Antibody Fv mutations against a Nevskiaceae glutaredoxin family protein

Target sequence: MATADFILLGRPECHLCEDFEAELRAHWPADGALQLRVADVDDRGEWRMRYGARIPVLLDADGEVALEGRFDLQRWQAVCARVQNRGG

Starting Fv: VH: QVQLQQSGAELVKPGASVKLSCKASGYTFTKSFMNWVRQRPEQGLEWIGWIDPRNGETQYNEKFKGKATLTTDTSSSTAYMQLSRLTSEDSAVYFCARKTVLLPAMYWGQGTLVTVSA VL: DIVMTQSPATLSVTPGDRVSLSCRASQSIKDYLHWYQQKSHESPRLLIKYASELYSGIPSRFSGSGSGSDFTLSINSVEPEDVGVYYCQNDYGDDTTFGAGTKLELK

The site centers on the target's helical stretch from Asp43 to Tyr51, with neighboring strands and loops. It mixes charged residues, such as Asp43, Arg44, Glu46 and Arg50, with nonpolar ones, such as Ile7, Trp47 and Leu59. Antibody residues are marked heavy or light and numbered sequentially along each chain; unmarked residues are the target's. None of these binders has been made or tested, and all structures and binding effects are predictions.

Trial 1 introduces heavy F33Q and V101F with light Y32E and D91W, and is predicted to impair binding severely relative to the starting design. The complex cannot be modelled reliably, so the new contacts are unknown. The mutations remove rings that rested against Glu46 and Arg50 (heavy Phe33) and against Asp43, Arg44 and Trp47 (light Tyr32), along with light Asp91's salt bridge to Arg44.

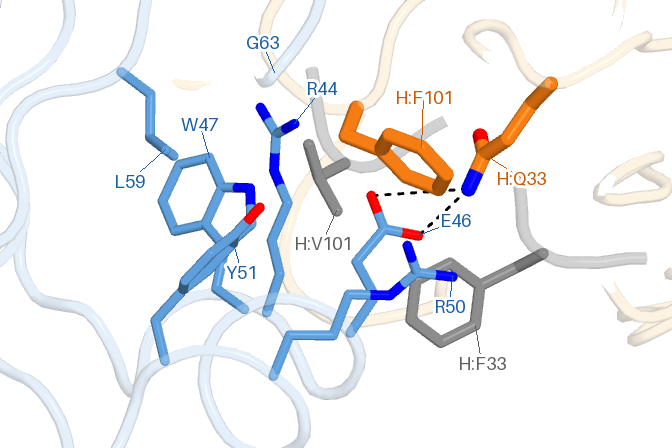
Heavy V101F and F33Q near Glu46, Trp47 and Arg50, with old side chains gray, new ones orange and target residues blue. Only one of the repeated predictions is pictured each time, with dashes for its possible hydrogen bonds; the text follows the consensus of the predictions, so the two can differ.

Trial 2, heavy S32L and L103G with light E53R, is disfavored by the calculation. Light Arg53 forms a salt bridge to Asp5, while both heavy positions stay at the fringe of the interface. Elsewhere, heavy Lys99 loses its salt bridge to Glu46, which may offset the gain. The starting design remains the current lead.

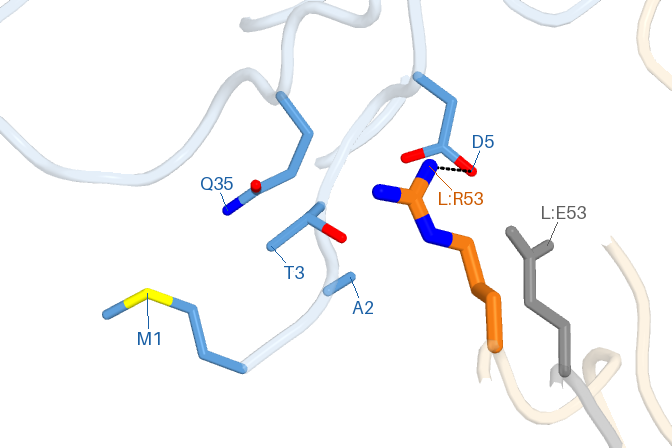
Light E53R beside Met1, Thr3 and Asp5.

Trial 3 combines heavy K31N and K99S with light S52T and Y92F, and is predicted to improve binding. Heavy Lys99 paired with Glu46 but also sat near the positive Arg44; serine hydrogen-bonds to Glu46 without that likely repulsion. Light Thr52 reaches the Met1 backbone, light Phe92 keeps the packing on Asp43, and heavy Asn31 gives up a salt bridge to Glu64. No single mutation can be credited, and together they form the current lead.

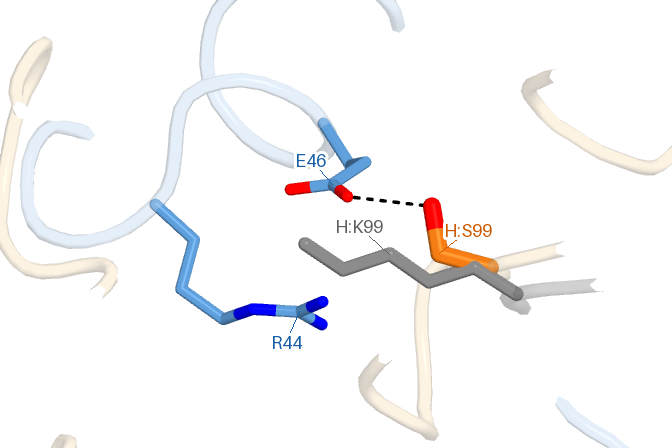
Heavy K99S with Arg44 and Glu46.

In trial 4, heavy D52A with light F92R and D94R is predicted to impair binding. Heavy Ala52 has neither the charge to pair with Arg50 nor the reach to touch Met49. Light Arg92 swaps packing on Asp43 for a salt bridge, apparently too little compensation, while light position 94 only grazes Arg48 before and after.

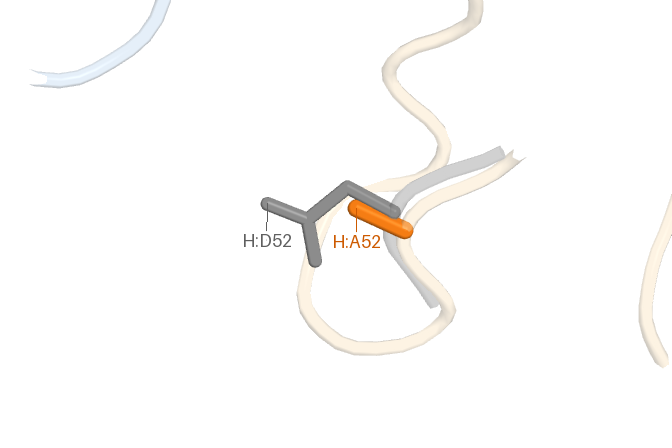
Heavy D52A, with the old binder laid onto the new pose and no target residue close enough to draw.

Trial 5 pairs light Y50K and T52N, which the calculation disfavors. Light Tyr50 lay against Arg44 and hydrogen-bonded to it, whereas lysine brings a positive charge up to Arg37, probably an unfavorable match. Light Asn52 also drops the bond to the Met1 backbone.

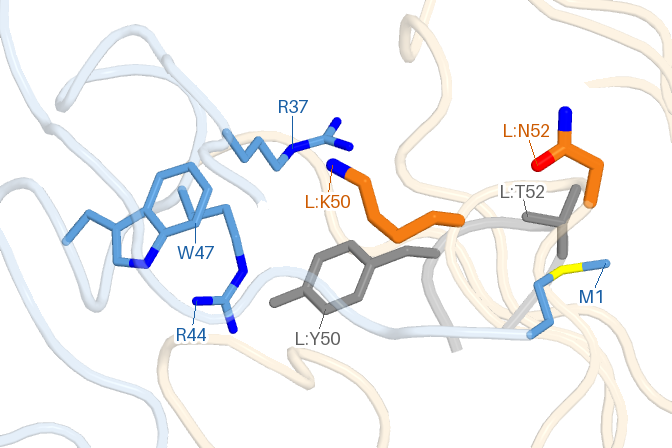
Light Y50K and T52N near Met1, Arg37 and Arg44.

Trial 6 makes heavy F33N, R54Y and T100Y with light G93N, and is strongly disfavored. Heavy Asn33 hydrogen-bonds to Arg50 but lacks the ring's packing on Met49 and Arg50, and heavy Tyr54 leaves Arg50 altogether. Heavy Tyr100 exchanges a backbone bond with Arg44 for bonds to the Ala61 and Asp62 backbone, while light Asn93 adds a backbone bond to Gly45. The new polar contacts seem unable to replace the lost packing.

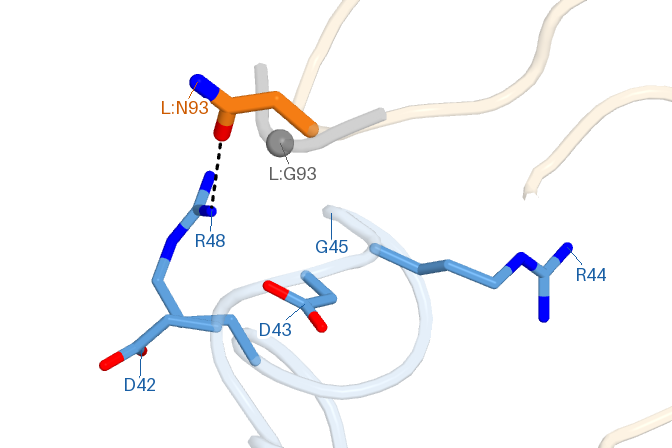
Light G93N beside Asp43, Arg44 and Gly45.

Trial 7, heavy S32G, V101P and A105L, is favored by the calculation. The pose shifts: heavy Val101 made backbone bonds to Arg44 and Trp47 and touched Tyr51, whereas proline settles against Ile7, Trp47 and Leu59. Its compact ring plausibly suits this nonpolar patch. Heavy Gly32 gains a backbone bond to Arg50, heavy Thr28 and Asn31 bond to Glu64, and heavy Leu105 makes no lasting contact. Although heavy Ser99 loses its bond to Glu46, this design becomes the current lead.

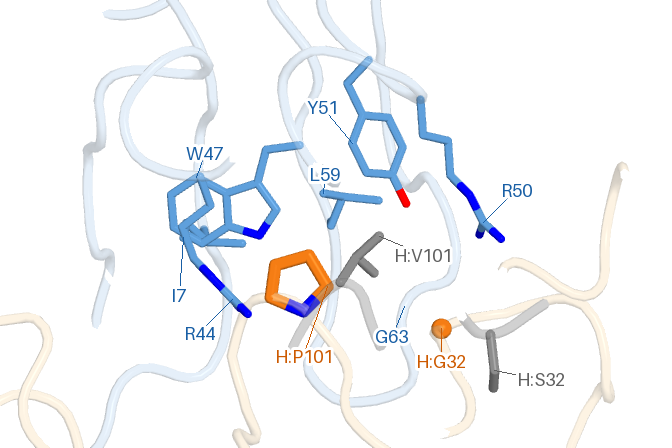
Heavy V101P and S32G with Ile7, Trp47, Arg50 and Leu59.

Heavy S99Y and P101F with light K30R make up trial 8, predicted to impair binding greatly. Both aromatic rings find partners: heavy Tyr99 meets Arg44 and Glu46, and heavy Phe101 spreads across Glu46, Trp47, Arg50, Tyr51 and Leu59. However, the contact with Ile7 and heavy Gly32's bond to Arg50 disappear, suggesting that the extra bulk disturbs the fit. Light Arg30 keeps the salt bridge to Asp43 but not the packing.

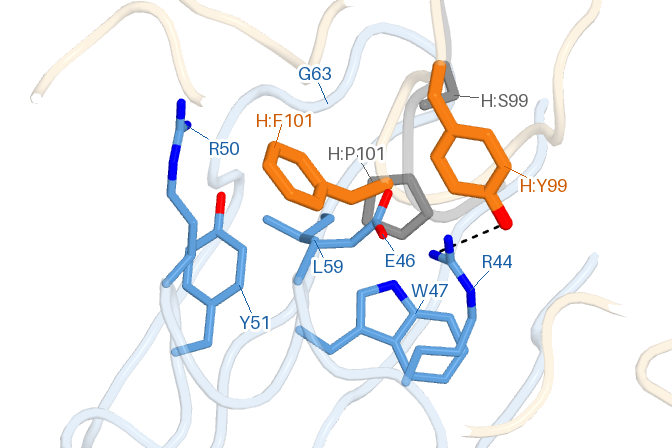
Heavy P101F and S99Y among Arg44, Glu46, Trp47 and Tyr51.

The calculation disfavors trial 9, heavy T30N and S99H with light F92L. Heavy His99 hydrogen-bonds to Arg44 and Glu46, where serine had little contact. Heavy Asn30 preserves the backbone bond to Arg50, and light Leu92 still rests on Asp43. These local contacts do not explain the result; the cost may lie in heavy Thr28 and Asn31 losing contacts around Gly63 and Glu64.

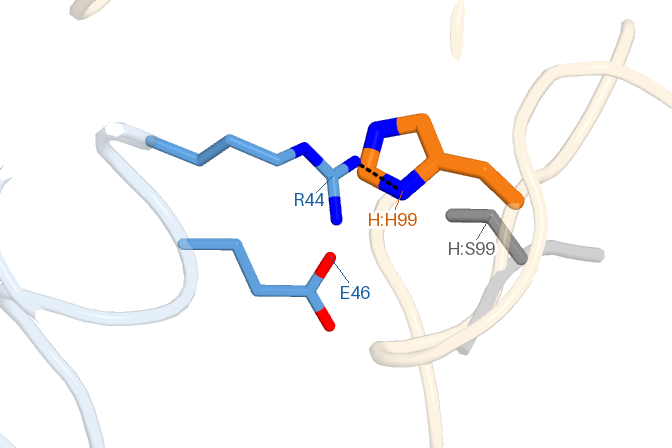
Heavy S99H with Arg44 and Glu46.

For trial 10, heavy G32N and R98L with light T52S, the prediction is impaired binding. Heavy Asn32 loses glycine's backbone bond to Arg50, though heavy Asn31 picks one up. Heavy Leu98 cannot donate the hydrogen bond that arginine gave the Asp62 backbone, and contacts near Glu64 again fall away. Light position 52 remains marginal.

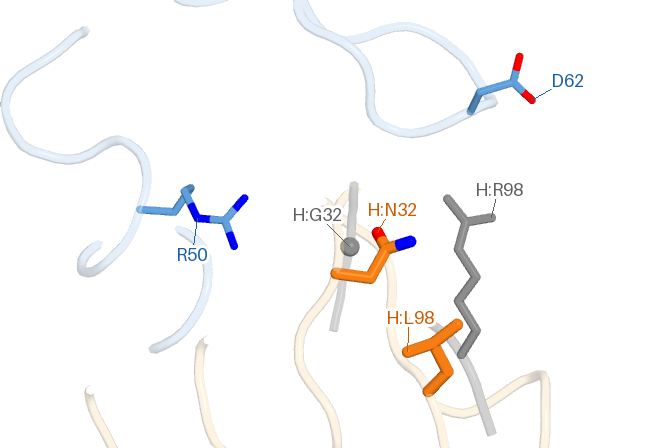
Heavy G32N and R98L with Arg50 and Asp62.

Trial 11 tries heavy G32A and S99P with light E53S and F92A, and is disfavored. In the current lead, light Glu53 pairs with Arg37, touches Thr3 and bonds to the Ala4 backbone; the short, neutral serine does none of this. Light Ala92 is too small to cover Asp43, while heavy Pro99 stays peripheral to Glu46. Even alanine at heavy 32 lacks the bond to Arg50, hinting that this approach needs glycine's small size or flexibility.

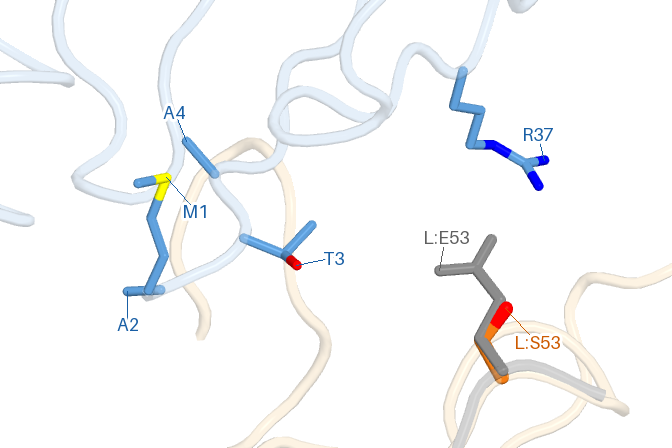
Light E53S near Thr3, Ala4 and Arg37.

Trial 12, heavy P53R with light D31W, is predicted to impair binding sharply. Light Trp31 replaces a salt bridge to Arg37 with only a glancing contact. Heavy Arg53 finds no partner, and heavy Thr30 loses its backbone bond to Arg50, perhaps because proline helped shape the neighboring loop. A new salt bridge from heavy Arg54 to Glu64 does not rescue the design.

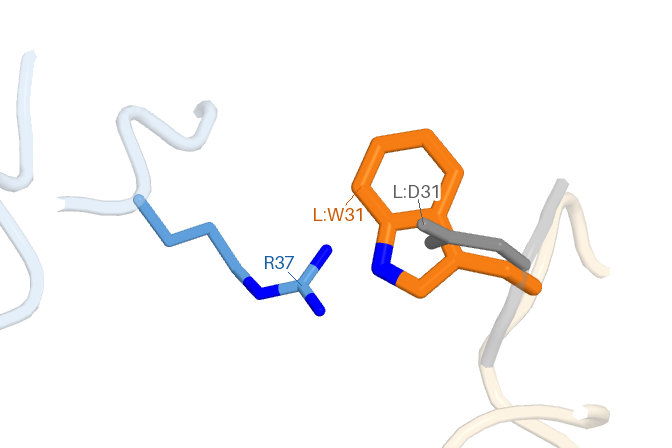
Light D31W beside Arg37.

Trial 13 combines heavy D52E and light Y32W, and the calculation strongly disfavors it. No dependable pose emerges, although both mutations look conservative. Heavy Asp52 paired with Arg50, and light Tyr32 hydrogen-bonded to Asp43 while lying against Arg44 and Trp47. Either site may be intolerant of a larger side chain.

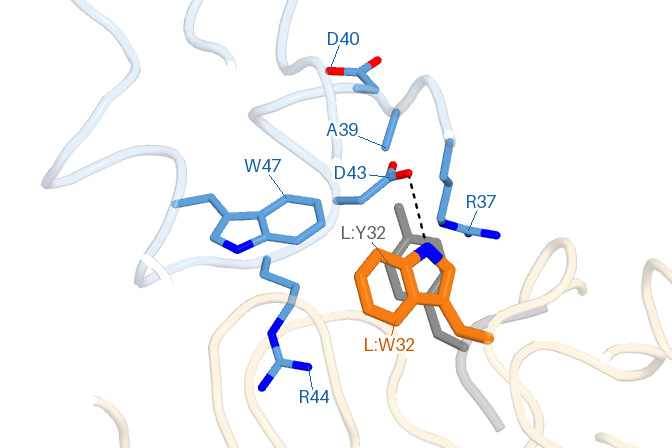
Light Y32W among Arg37, Asp43, Arg44 and Trp47.

In trial 14, heavy E57N, P101V and P104A are predicted to impair binding. The pose shifts, and heavy Val101 recovers its backbone bonds to Arg44 and Trp47 but leaves Ile7 and Leu59. This supports a role for proline on the nonpolar patch, without isolating it. Heavy Asn57 touches Met49 as glutamate did, and heavy position 104 stays clear of the target.

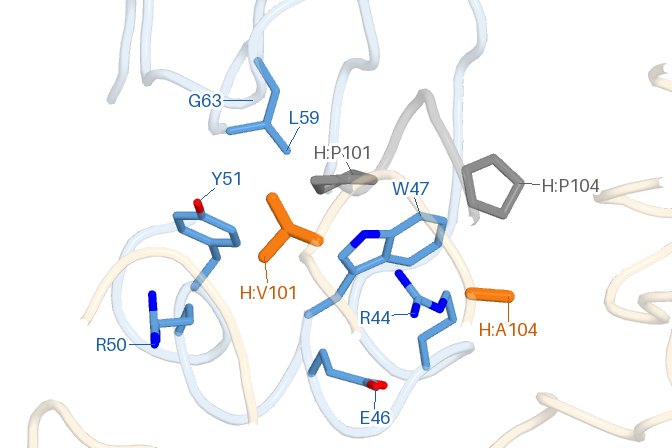
Heavy P101V and P104A with Arg44, Trp47, Tyr51 and Leu59.

Trial 15 pairs heavy R54L with E57N and is predicted to improve binding. Heavy Arg54 sat near two positive target residues, Arg50 and the target's own Arg54. Leucine removes that likely repulsion and packs against Arg50, which the tyrosine of trial 6 did not. Heavy Asn57 keeps the Met49 contact, and its separate contribution is unknown. Both mutations enter the current lead.

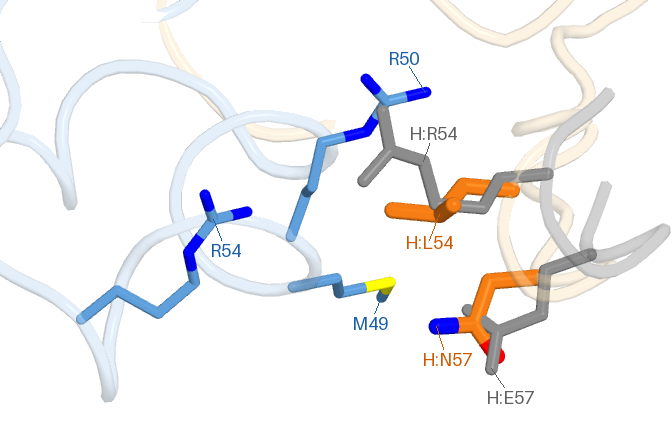
Heavy R54L and E57N beside the target's Met49, Arg50 and Arg54.

The trial 15 design is the best overall, with a confidently modelled interface and much better predicted binding than the start. It carries heavy K31N, S32G, R54L, E57N, K99S, V101P and A105L, plus light S52T and Y92F.

Final Fv: VH: QVQLQQSGAELVKPGASVKLSCKASGYTFTNGFMNWVRQRPEQGLEWIGWIDPLNGNTQYNEKFKGKATLTTDTSSSTAYMQLSRLTSEDSAVYFCARSTPLLPLMYWGQGTLVTVSA VL: DIVMTQSPATLSVTPGDRVSLSCRASQSIKDYLHWYQQKSHESPRLLIKYATELYSGIPSRFSGSGSGSDFTLSINSVEPEDVGVYYCQNDFGDDTTFGAGTKLELK

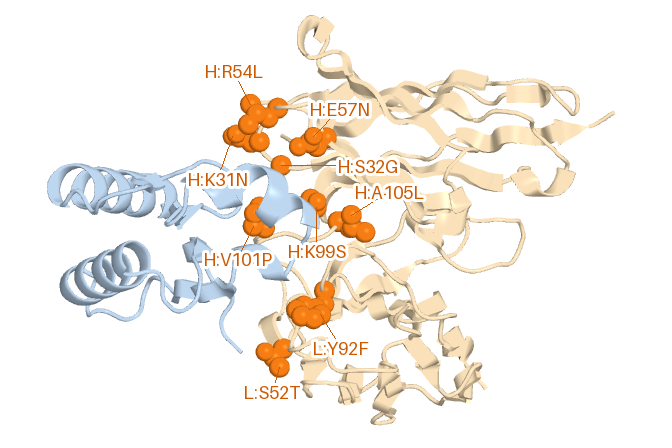
The final complex, with the target pale blue, the binder pale orange and side chains that differ from the start as orange spheres.

The predictions favor acidic partners for the target's arginines: heavy Asp52 for Arg50, light Asp31 and Glu53 for Arg37, light Asp91 for Arg44, and light Asp94 for Arg48. Asp43 takes a positive partner, light Lys30. Aromatic rings cover the helix, with heavy Phe33 and Trp50 around Glu46, Met49 and Arg50, and light Tyr32 and Phe92 around Asp43. The patch formed by Ile7, Trp47 and Leu59 suits a compact proline at heavy 101, with heavy Leu102 alongside. Glycine at heavy 32 and leucine at heavy 54 fit next to Arg50, and heavy Asn31 and Arg98 supply hydrogen bonds to the loop from Asp62 to Glu64.

Because the mutations come in groups, these preferences are inferences. The calculations argue against placing positive charges beside the target's arginines, removing their acidic partners, adding bulky rings at heavy 99 or 101, and replacing heavy Phe33 or light Tyr32. Extra contacts alone are no sign of better predicted binding when they displace existing ones.